Designing a minibinder against a bacterial DUF1795 domain-containing protein

A methionine lies on one of this target's strands, a flexible, greasy side chain in a site that also holds many charged ones. The target is a bacterial DUF1795 domain-containing protein, and the binder is a 63-residue miniprotein. Every structure and binding effect described here is predicted by computation, not measured.

Target sequence: MSVQTPSRIHFFSWHTKVSLELPVGFEEASESPEVNAAMYADDLDEDDPLGGRVLVRASAVPDGDETAWQRLADESAGLPGRETVWRRDLEVDGLDVRMQLLRYAQDDIDVEVVRLEAFAQAADVVFSITGLAPADRQDEYVPGYEHAVTTARFVLL

Starting binder: RRWRWKAKNPEARRYAIRIFLALFGIPNTGDVLDEVEDVPDDDDEEIEAIVYNYIARYQRRRQ

This is the structural model for those sequences.
Amino acid sequence: MSVQTPSRIHFFSWHTKVSLELPVGFEEASESPEVNAAMYADDLDEDDPLGGRVLVRASAVPDGDETAWQRLADESAGLPGRETVWRRDLEVDGLDVRMQLLRYAQDDIDVEVVRLEAFAQAADVVFSITGLAPADRQDEYVPGYEHAVTTARFVLL
Amino acid sequence: RRWRWKAKNPEARRYAIRIFLALFGIPNTGDVLDEVEDVPDDDDEEIEAIVYNYIARYQRRRQ
């Protein structure tokens, strides 16, 4: 039986590159240099708008702010109505990474979601990797999002 | 591989935009939904430009 393997994508932004193994079935849906982000989805050909989504971003931080990556993670987890299912600190490609799984009701679409987020910082750039899925499909999606995070590489160019 | 979601009807388009903004962590979608309301359903490039412009403006306000 043939085994499908994740594809490695490369995202360039600022003076940096992030690469990671995208979950199987995901393709690039959109990217914008203006907002320094690329979005990937597994439902480009489906009528169901609530499939899996992955967002890779790079954000500039103020000079001297060496803890912006932790603050961004805390701010996201602290938004009203968000339950922190778990939080993990790990090392990926030589950087300290905070990875967290949040659960909450998504306003405007009346659906409970899970959101996996990973934040890391190199110099004056915070990298984030976000996976979103319906909460009742958490077991289907979250392992692939974790794999994307643990295979990430962060390169200063 | 651009925005190709569900332009078949306005409600599907609005739903897809809400999910997209939720991914960026943006809670208020009302203004952007109004901006795309009159864009033809098959003009995905205009819709994408409006949505990304909104995201860029939102990010600057939070700096």
């Amino acid at each position: 039986m043939s085994v499908q393997t994740p594809s490695r994508i490369h995202f360039f932004s600022w003076h940096t590159k992030v690469s990671l193994e995208l979950p199987v079935g995901f393709e690039e849906a959109s990217e914008s240099p203006e907002v320094n982000a690329a979005m990937y989805a597994d439902d480009l050909d489906e009528d169901d708008p609530l499939g899996g989504r992955v967002l890779v971003r790079a954000s500039a931080v103020p000079d001297g702010d060496e803890t912006a990556w932790q603050r961004l993670a805390d701010e996201s987890a602290g938004l009203p109505g968000r339950e922190t299912v778990w939080r993990r600190d790990l090392e990926v490609d030589g950087l300290d990474v905070r990875m967290q799984l949040l659960r909450y009701a998504q306003d405007d679409i009346d659906v409970e979601v899970v959101r996996l987020e990973a934040f890391a910082q190199a110099a004056d750039v915070v990298f984030s990797i976000t996976g979103l899925a319906p909460a009742d499909r958490q077991d289907e999606y979250v392992p692939g999002y974790e794999h994307a995070v643990t295979t990430a590489r962060f390169v200063l160019l | 591989r651009r925005w190709r979601w569900k332009a078949k009807n306005p409600e599907a388009r609005r739903y897809a935009i809400r999910i997209f903004l939720a991914l960026f962590g943006i809670p208020n979608t009302g203004d952007v939904l109004d901006e795309v309301e009159d864009v033809p359903d098959d003009d995905d490039e205009e819709i994408e430009a409006i949505v990304y412009n909104y995201i860029a403006r939102y990010q600057r306000r939070r700096q």

That methionine is target M39. Each variant is compared with the working design, the best so far, which at first is the starting binder. Swaps always refer to binder residues.

1. Does W5L make the binder bind better? No, predicted binding stays about the same. Neither the tryptophan nor the smaller leucine keeps a steady hold on the target from this loop position, so there seems little to lose. The working design keeps W5.

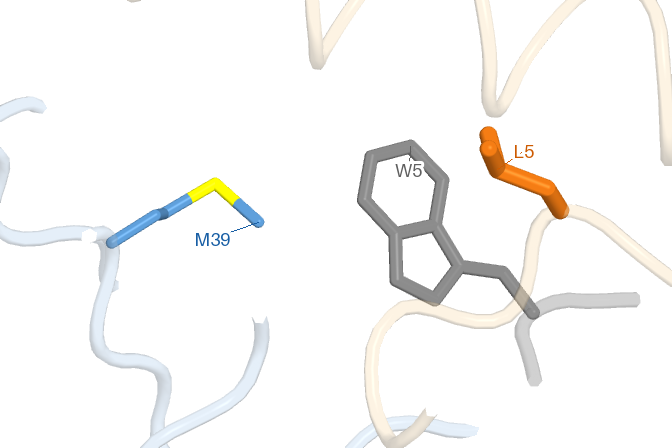
W5L near target M39, with the old side chain gray, the new one orange and target residues blue, as in every close-up. Here and below, any dashes link polar atoms that lie close in one sampled model; only those that persist from model to model count as bonds in the text.

2. If you try A56L, what would you anticipate? A predicted improvement. In the binder's third helix, alanine rests against target E34, whereas leucine meets target V35, plausibly a better partner for a nonpolar side chain. Elsewhere, binder R4 gains a backbone hydrogen bond with target A29 and binder R18 one with the backbone of target D108, while some contacts with target S30 and T130 disappear. A56L joins the working design.

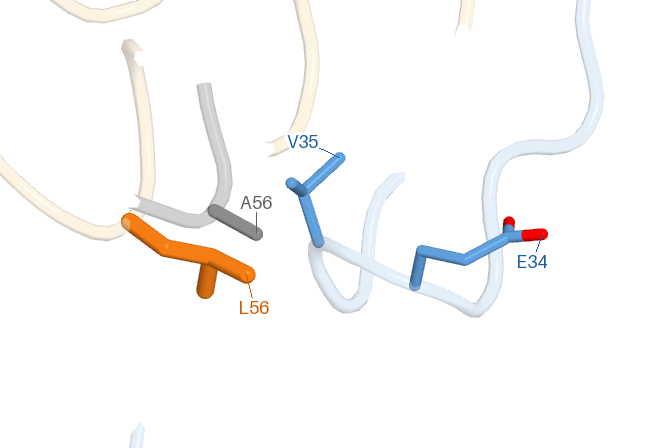
A56L beside target E34 and V35.

3. Would L23E hurt how the binder sticks? Yes, it is predicted to hurt badly. From the first helix, L23 nestles against target M39, R53, L55 and L132, and its backbone hydrogen-bonds to target R115. With glutamate, the binder has no reliable placement. A charge probably costs too much in this largely greasy patch, even with arginines nearby. L23 stays.

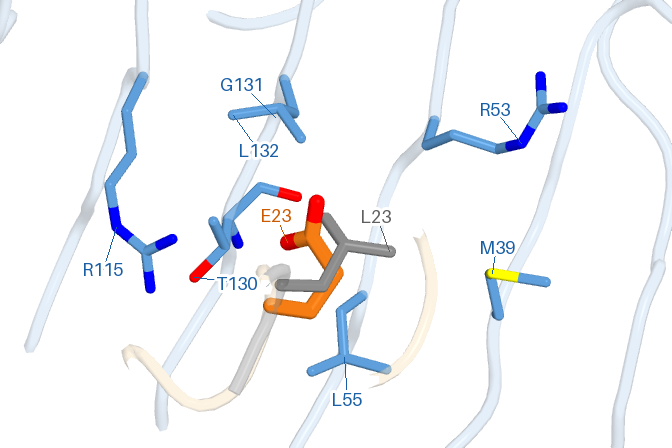
L23E laid onto the earlier design's pose, among target M39, R53, L55, R115 and L132.

4. Is the binder worse after W5I and G30K? Yes, its predicted binding is far worse. In the current working design, W5 lies against target A29 and M39; isoleucine keeps only A29. Binder loop position 30 just grazes target D108 as either glycine or lysine. Losing M39 may matter, as may losing glycine's flexibility, but the two cannot be separated, and both swaps are dropped.

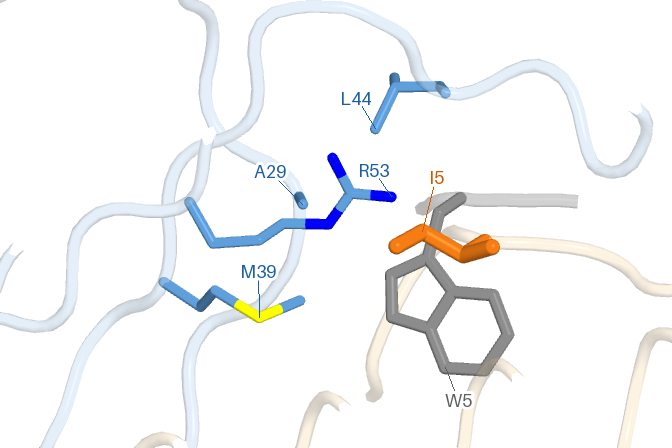
W5I with target A29, M39, L44 and R53.

5. Should L23Q be avoided? Yes, predicted binding drops steeply. The leucine's fit against target M39, R53, L55 and L132 gives way to an uncertain placement. Glutamine is uncharged yet fares like glutamate, suggesting that polarity itself suits this patch poorly. L23 is retained.

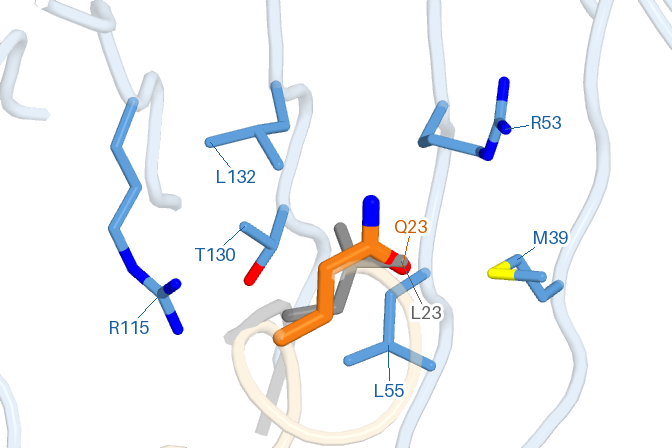
L23Q among target M39, R53, L55, R115 and L132.

6. Is the effect of F24Q with Q59E on affinity positive, negative or null? Strongly negative, in the prediction. F24, in the first helix, sits against target V35, A37, L55 and R57, while Q59, in the third, only brushes target R57. The variant has no dependable binding arrangement. Losing the ring's broad nonpolar surface is the likelier cause, though it is not tested alone here. Neither swap is kept.

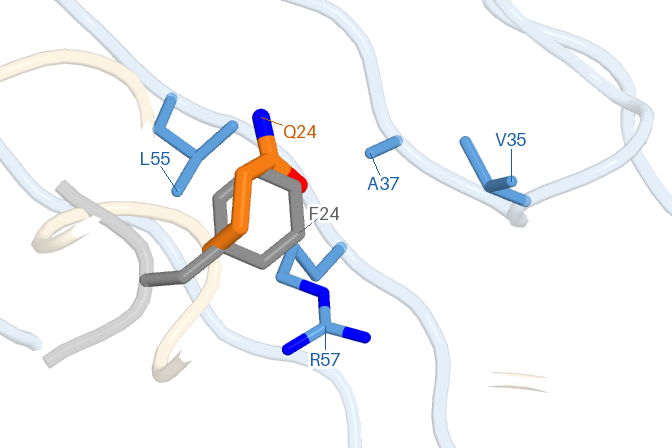
F24Q facing target V35, A37, L55 and R57.

7. Do W3T and F24K improve binding? No, it is predicted to be much weaker. Binder loop residue W3 leans on and hydrogen-bonds to target S30, a large side chain that threonine would struggle to replace. Lysine at 24 would bring a positive charge to the ring's nonpolar seat, next to target R57. Either could explain why no convincing complex emerges, and both are discarded.

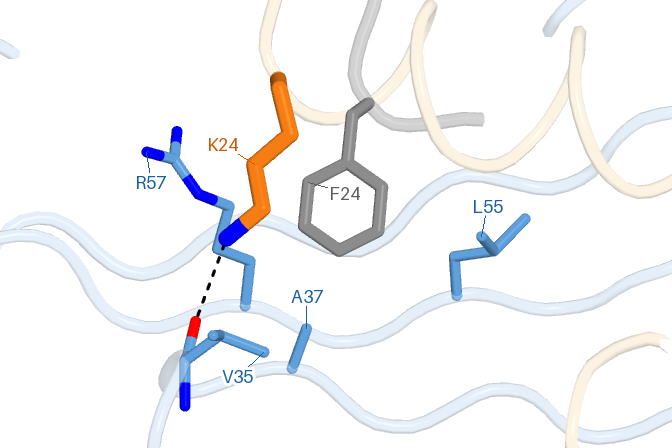
F24K beside target V35, A37, L55 and R57.

8. What would you expect from F24M together with I55Y? A large predicted decline, with no trustworthy placement. Binder F24 and the third helix's I55 both touch target V35. Methionine is greasy but lacks a flat ring, and tyrosine may crowd the space isoleucine fills. The pair cannot tell us whether methionine alone would serve. The working design stands.

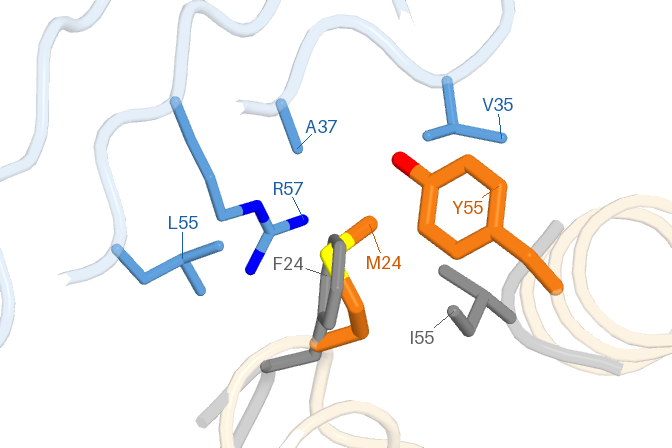
F24M and I55Y around target V35, A37, L55 and R57.

9. Would K6R and N28D hurt binding? No, they are predicted to have no real effect. Binder K6 skims target L44, D45 and E46, and arginine finds no lasting partner. Binder position 28 trades a faint touch on target D107 for one on D108, and neighboring T29 loses its hydrogen bond to that aspartate. These loop contacts appear peripheral. Neither swap is adopted.

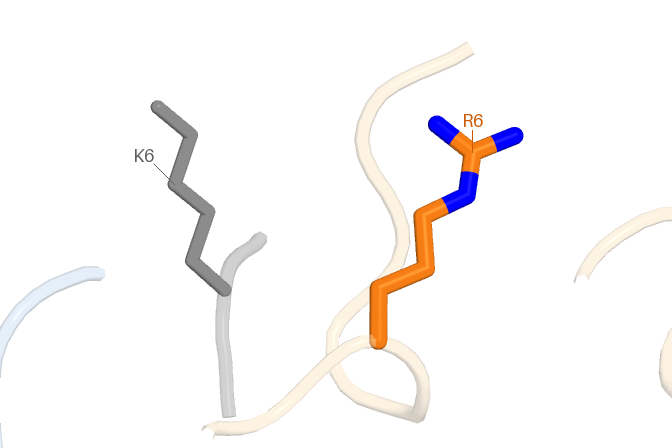
K6R, with the old binder laid onto the new pose and no target residue close enough to draw.

10. Do R1K and I19Q leave a worse binder than the working design? Yes, much worse by prediction. Binder R1 forms a salt bridge with target E31, which lysine hardly reaches. In the first helix, I19 presses against target L50 and R53; glutamine instead hydrogen-bonds to target Q106. Binder R18 and P27 also lose hydrogen bonds to the target. The new bond seemingly cannot repay these losses, and the pair is dropped.

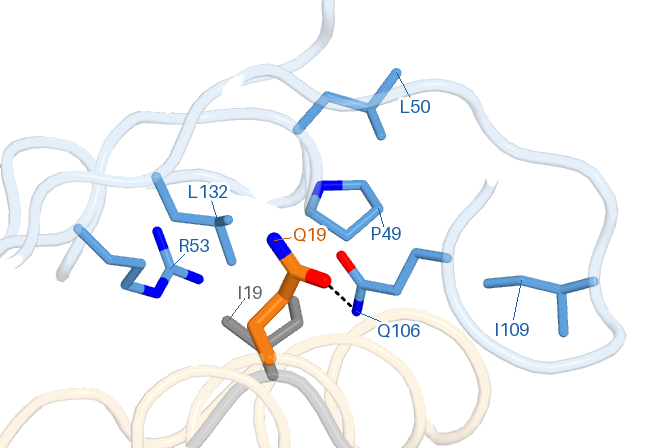
I19Q among target P49, L50, R53, Q106 and I109.

11. Should the pairing of R4L and F24K be avoided? Yes, modelled binding falls sharply and the binder's position becomes uncertain. Loop residue R4 lies along target A29 and makes a salt bridge with target E28, which leucine cannot form. Lysine again replaces the ring beside target V35 and L55, so the fall cannot be assigned to R4L. Both are left behind.

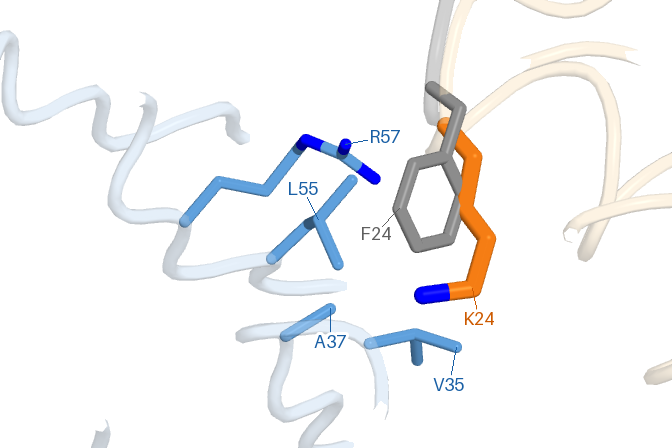
F24K against target V35, A37, L55 and R57.

12. Which way do Y52F and I55P move affinity? Far downward, as computed, with no reliable complex. In the third helix, Y52 contacts target S32, E34 and V35 and hydrogen-bonds to S32; phenylalanine lacks its hydroxyl. Proline replaces another contact with target V35 and tends to break helices, making it a strong suspect, though unproven. Neither is carried forward.

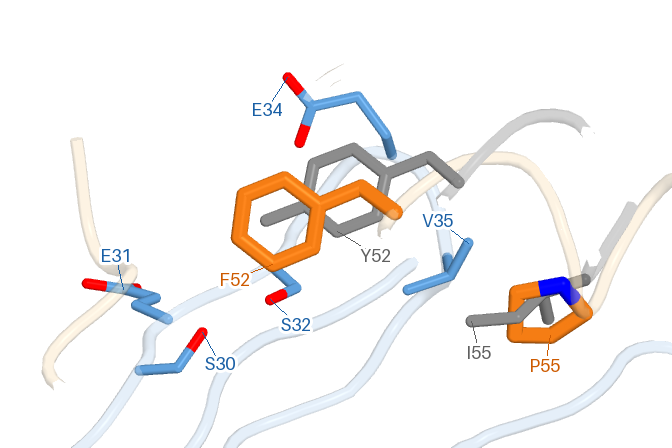
Y52F and I55P laid onto the earlier design's pose, near target S32, E34 and V35.

13. Does F24E make the binder bind better? No, it is predicted to bind far worse. Glutamate might seem a partner for target R57, but without the ring against target V35, A37 and L55, no credible placement is found. This lone swap shows that a change at 24 is enough to cause the drop, probably through lost nonpolar packing. F24 stays.

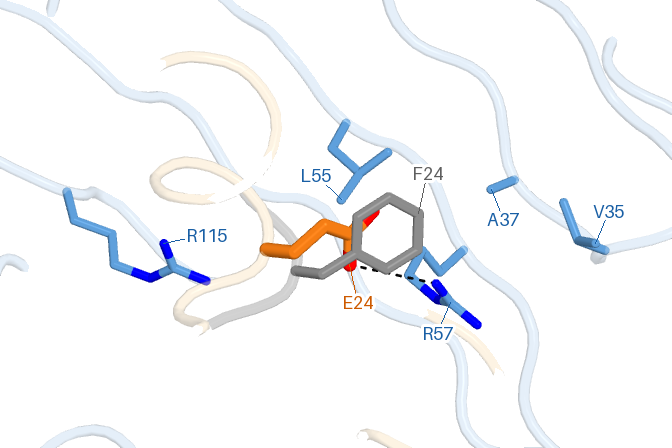
F24E with target V35, A37, L55, R57 and R115.

14. If you combine A22Y and L23E, what would you anticipate? A steep predicted decline. In the first helix, little A22 touches target Q106 and its backbone hydrogen-bonds to target R115, beside the patch L23 fills. The variant cannot be placed with confidence. L23E does that alone, so we learn little about tyrosine at 22. Both are discarded.

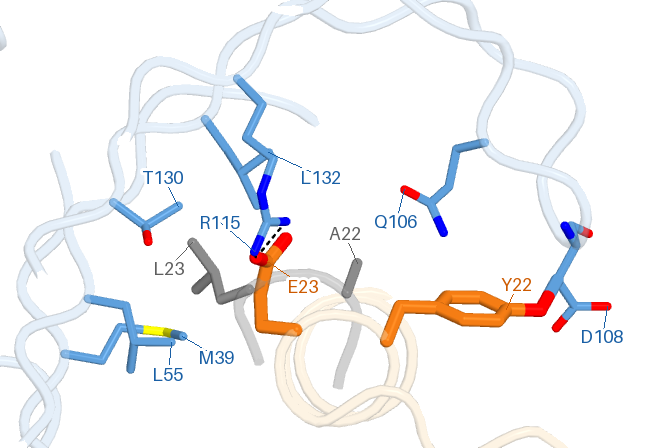
A22Y and L23E near target M39, L55, Q106, R115 and L132.

15. Would R1F and R4T hurt how the binder sticks? Yes, they are predicted to hurt. The two arginines' salt bridges to target E31 and E28 vanish, as does the backbone hydrogen bond to target A29, leaving only glancing contacts. Binder W5 also leaves target M39, although binder Y15 gains a hydrogen bond to the backbone of target L50. Positive charge likely helps along this acidic strand, so both arginines stay.

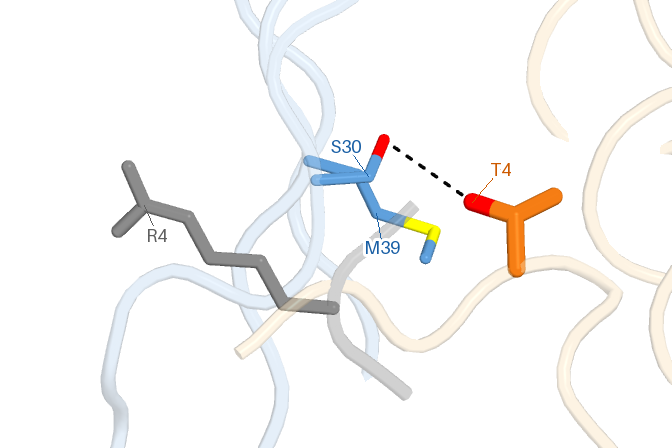
R4T near target S30 and M39, with the old binder laid onto the new pose.

16. Is the binder worse after A7Y and Y15I? No, it is predicted to bind better. Binder loop position 7 has no steady target contact either way. In the first helix, Y15 touches target P49 and I109, and isoleucine adds target L50. Binder R2 gains a salt bridge with target E34, and binder R4 and A12 reach target L44 and P49, while a few contacts of binder R18, I19 and A22 lapse. Isoleucine may fit these greasy loop residues better, but neither swap is tested alone. Both join the working design.

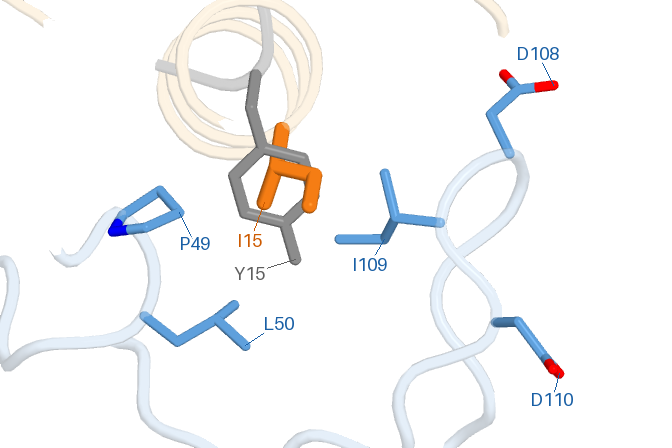
Y15I among target P49, L50, D108 and I109.

The best design overall carries A7Y, Y15I and A56L. It is predicted to bind far better than the start, with a confidently modelled interface.

Final binder: RRWRWKYKNPEARRIAIRIFLALFGIPNTGDVLDEVEDVPDDDDEEIEAIVYNYILRYQRRRQ

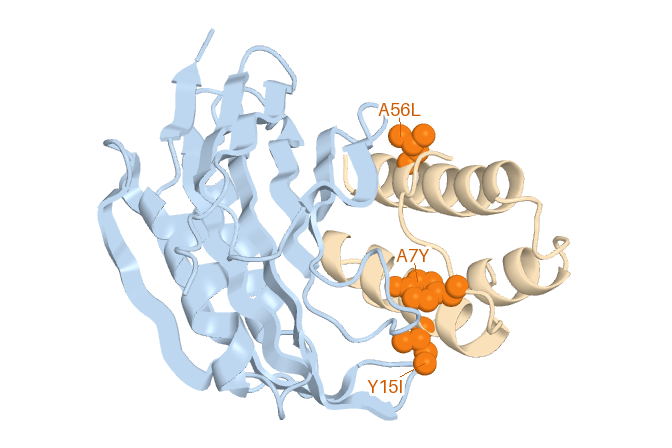
The final complex, with the target pale blue, the binder pale orange and side chains that differ from the start as orange spheres.

The predictions favor a nonpolar center on the binder's first helix: leucine at 23 against target M39, L55 and L132, and phenylalanine at 24 against target V35, A37, L55 and R57. Leucine at 56 is favored over alanine, joining binder Y52 and I55 at target V35. On evidence from paired swaps only, they also favor isoleucines at binder 15 and 19 near target L50 and I109, and arginines early in the chain facing the target's glutamates. Avoid polar or charged side chains at 23 and 24, even where a target arginine looks inviting, and be wary of proline in the third helix.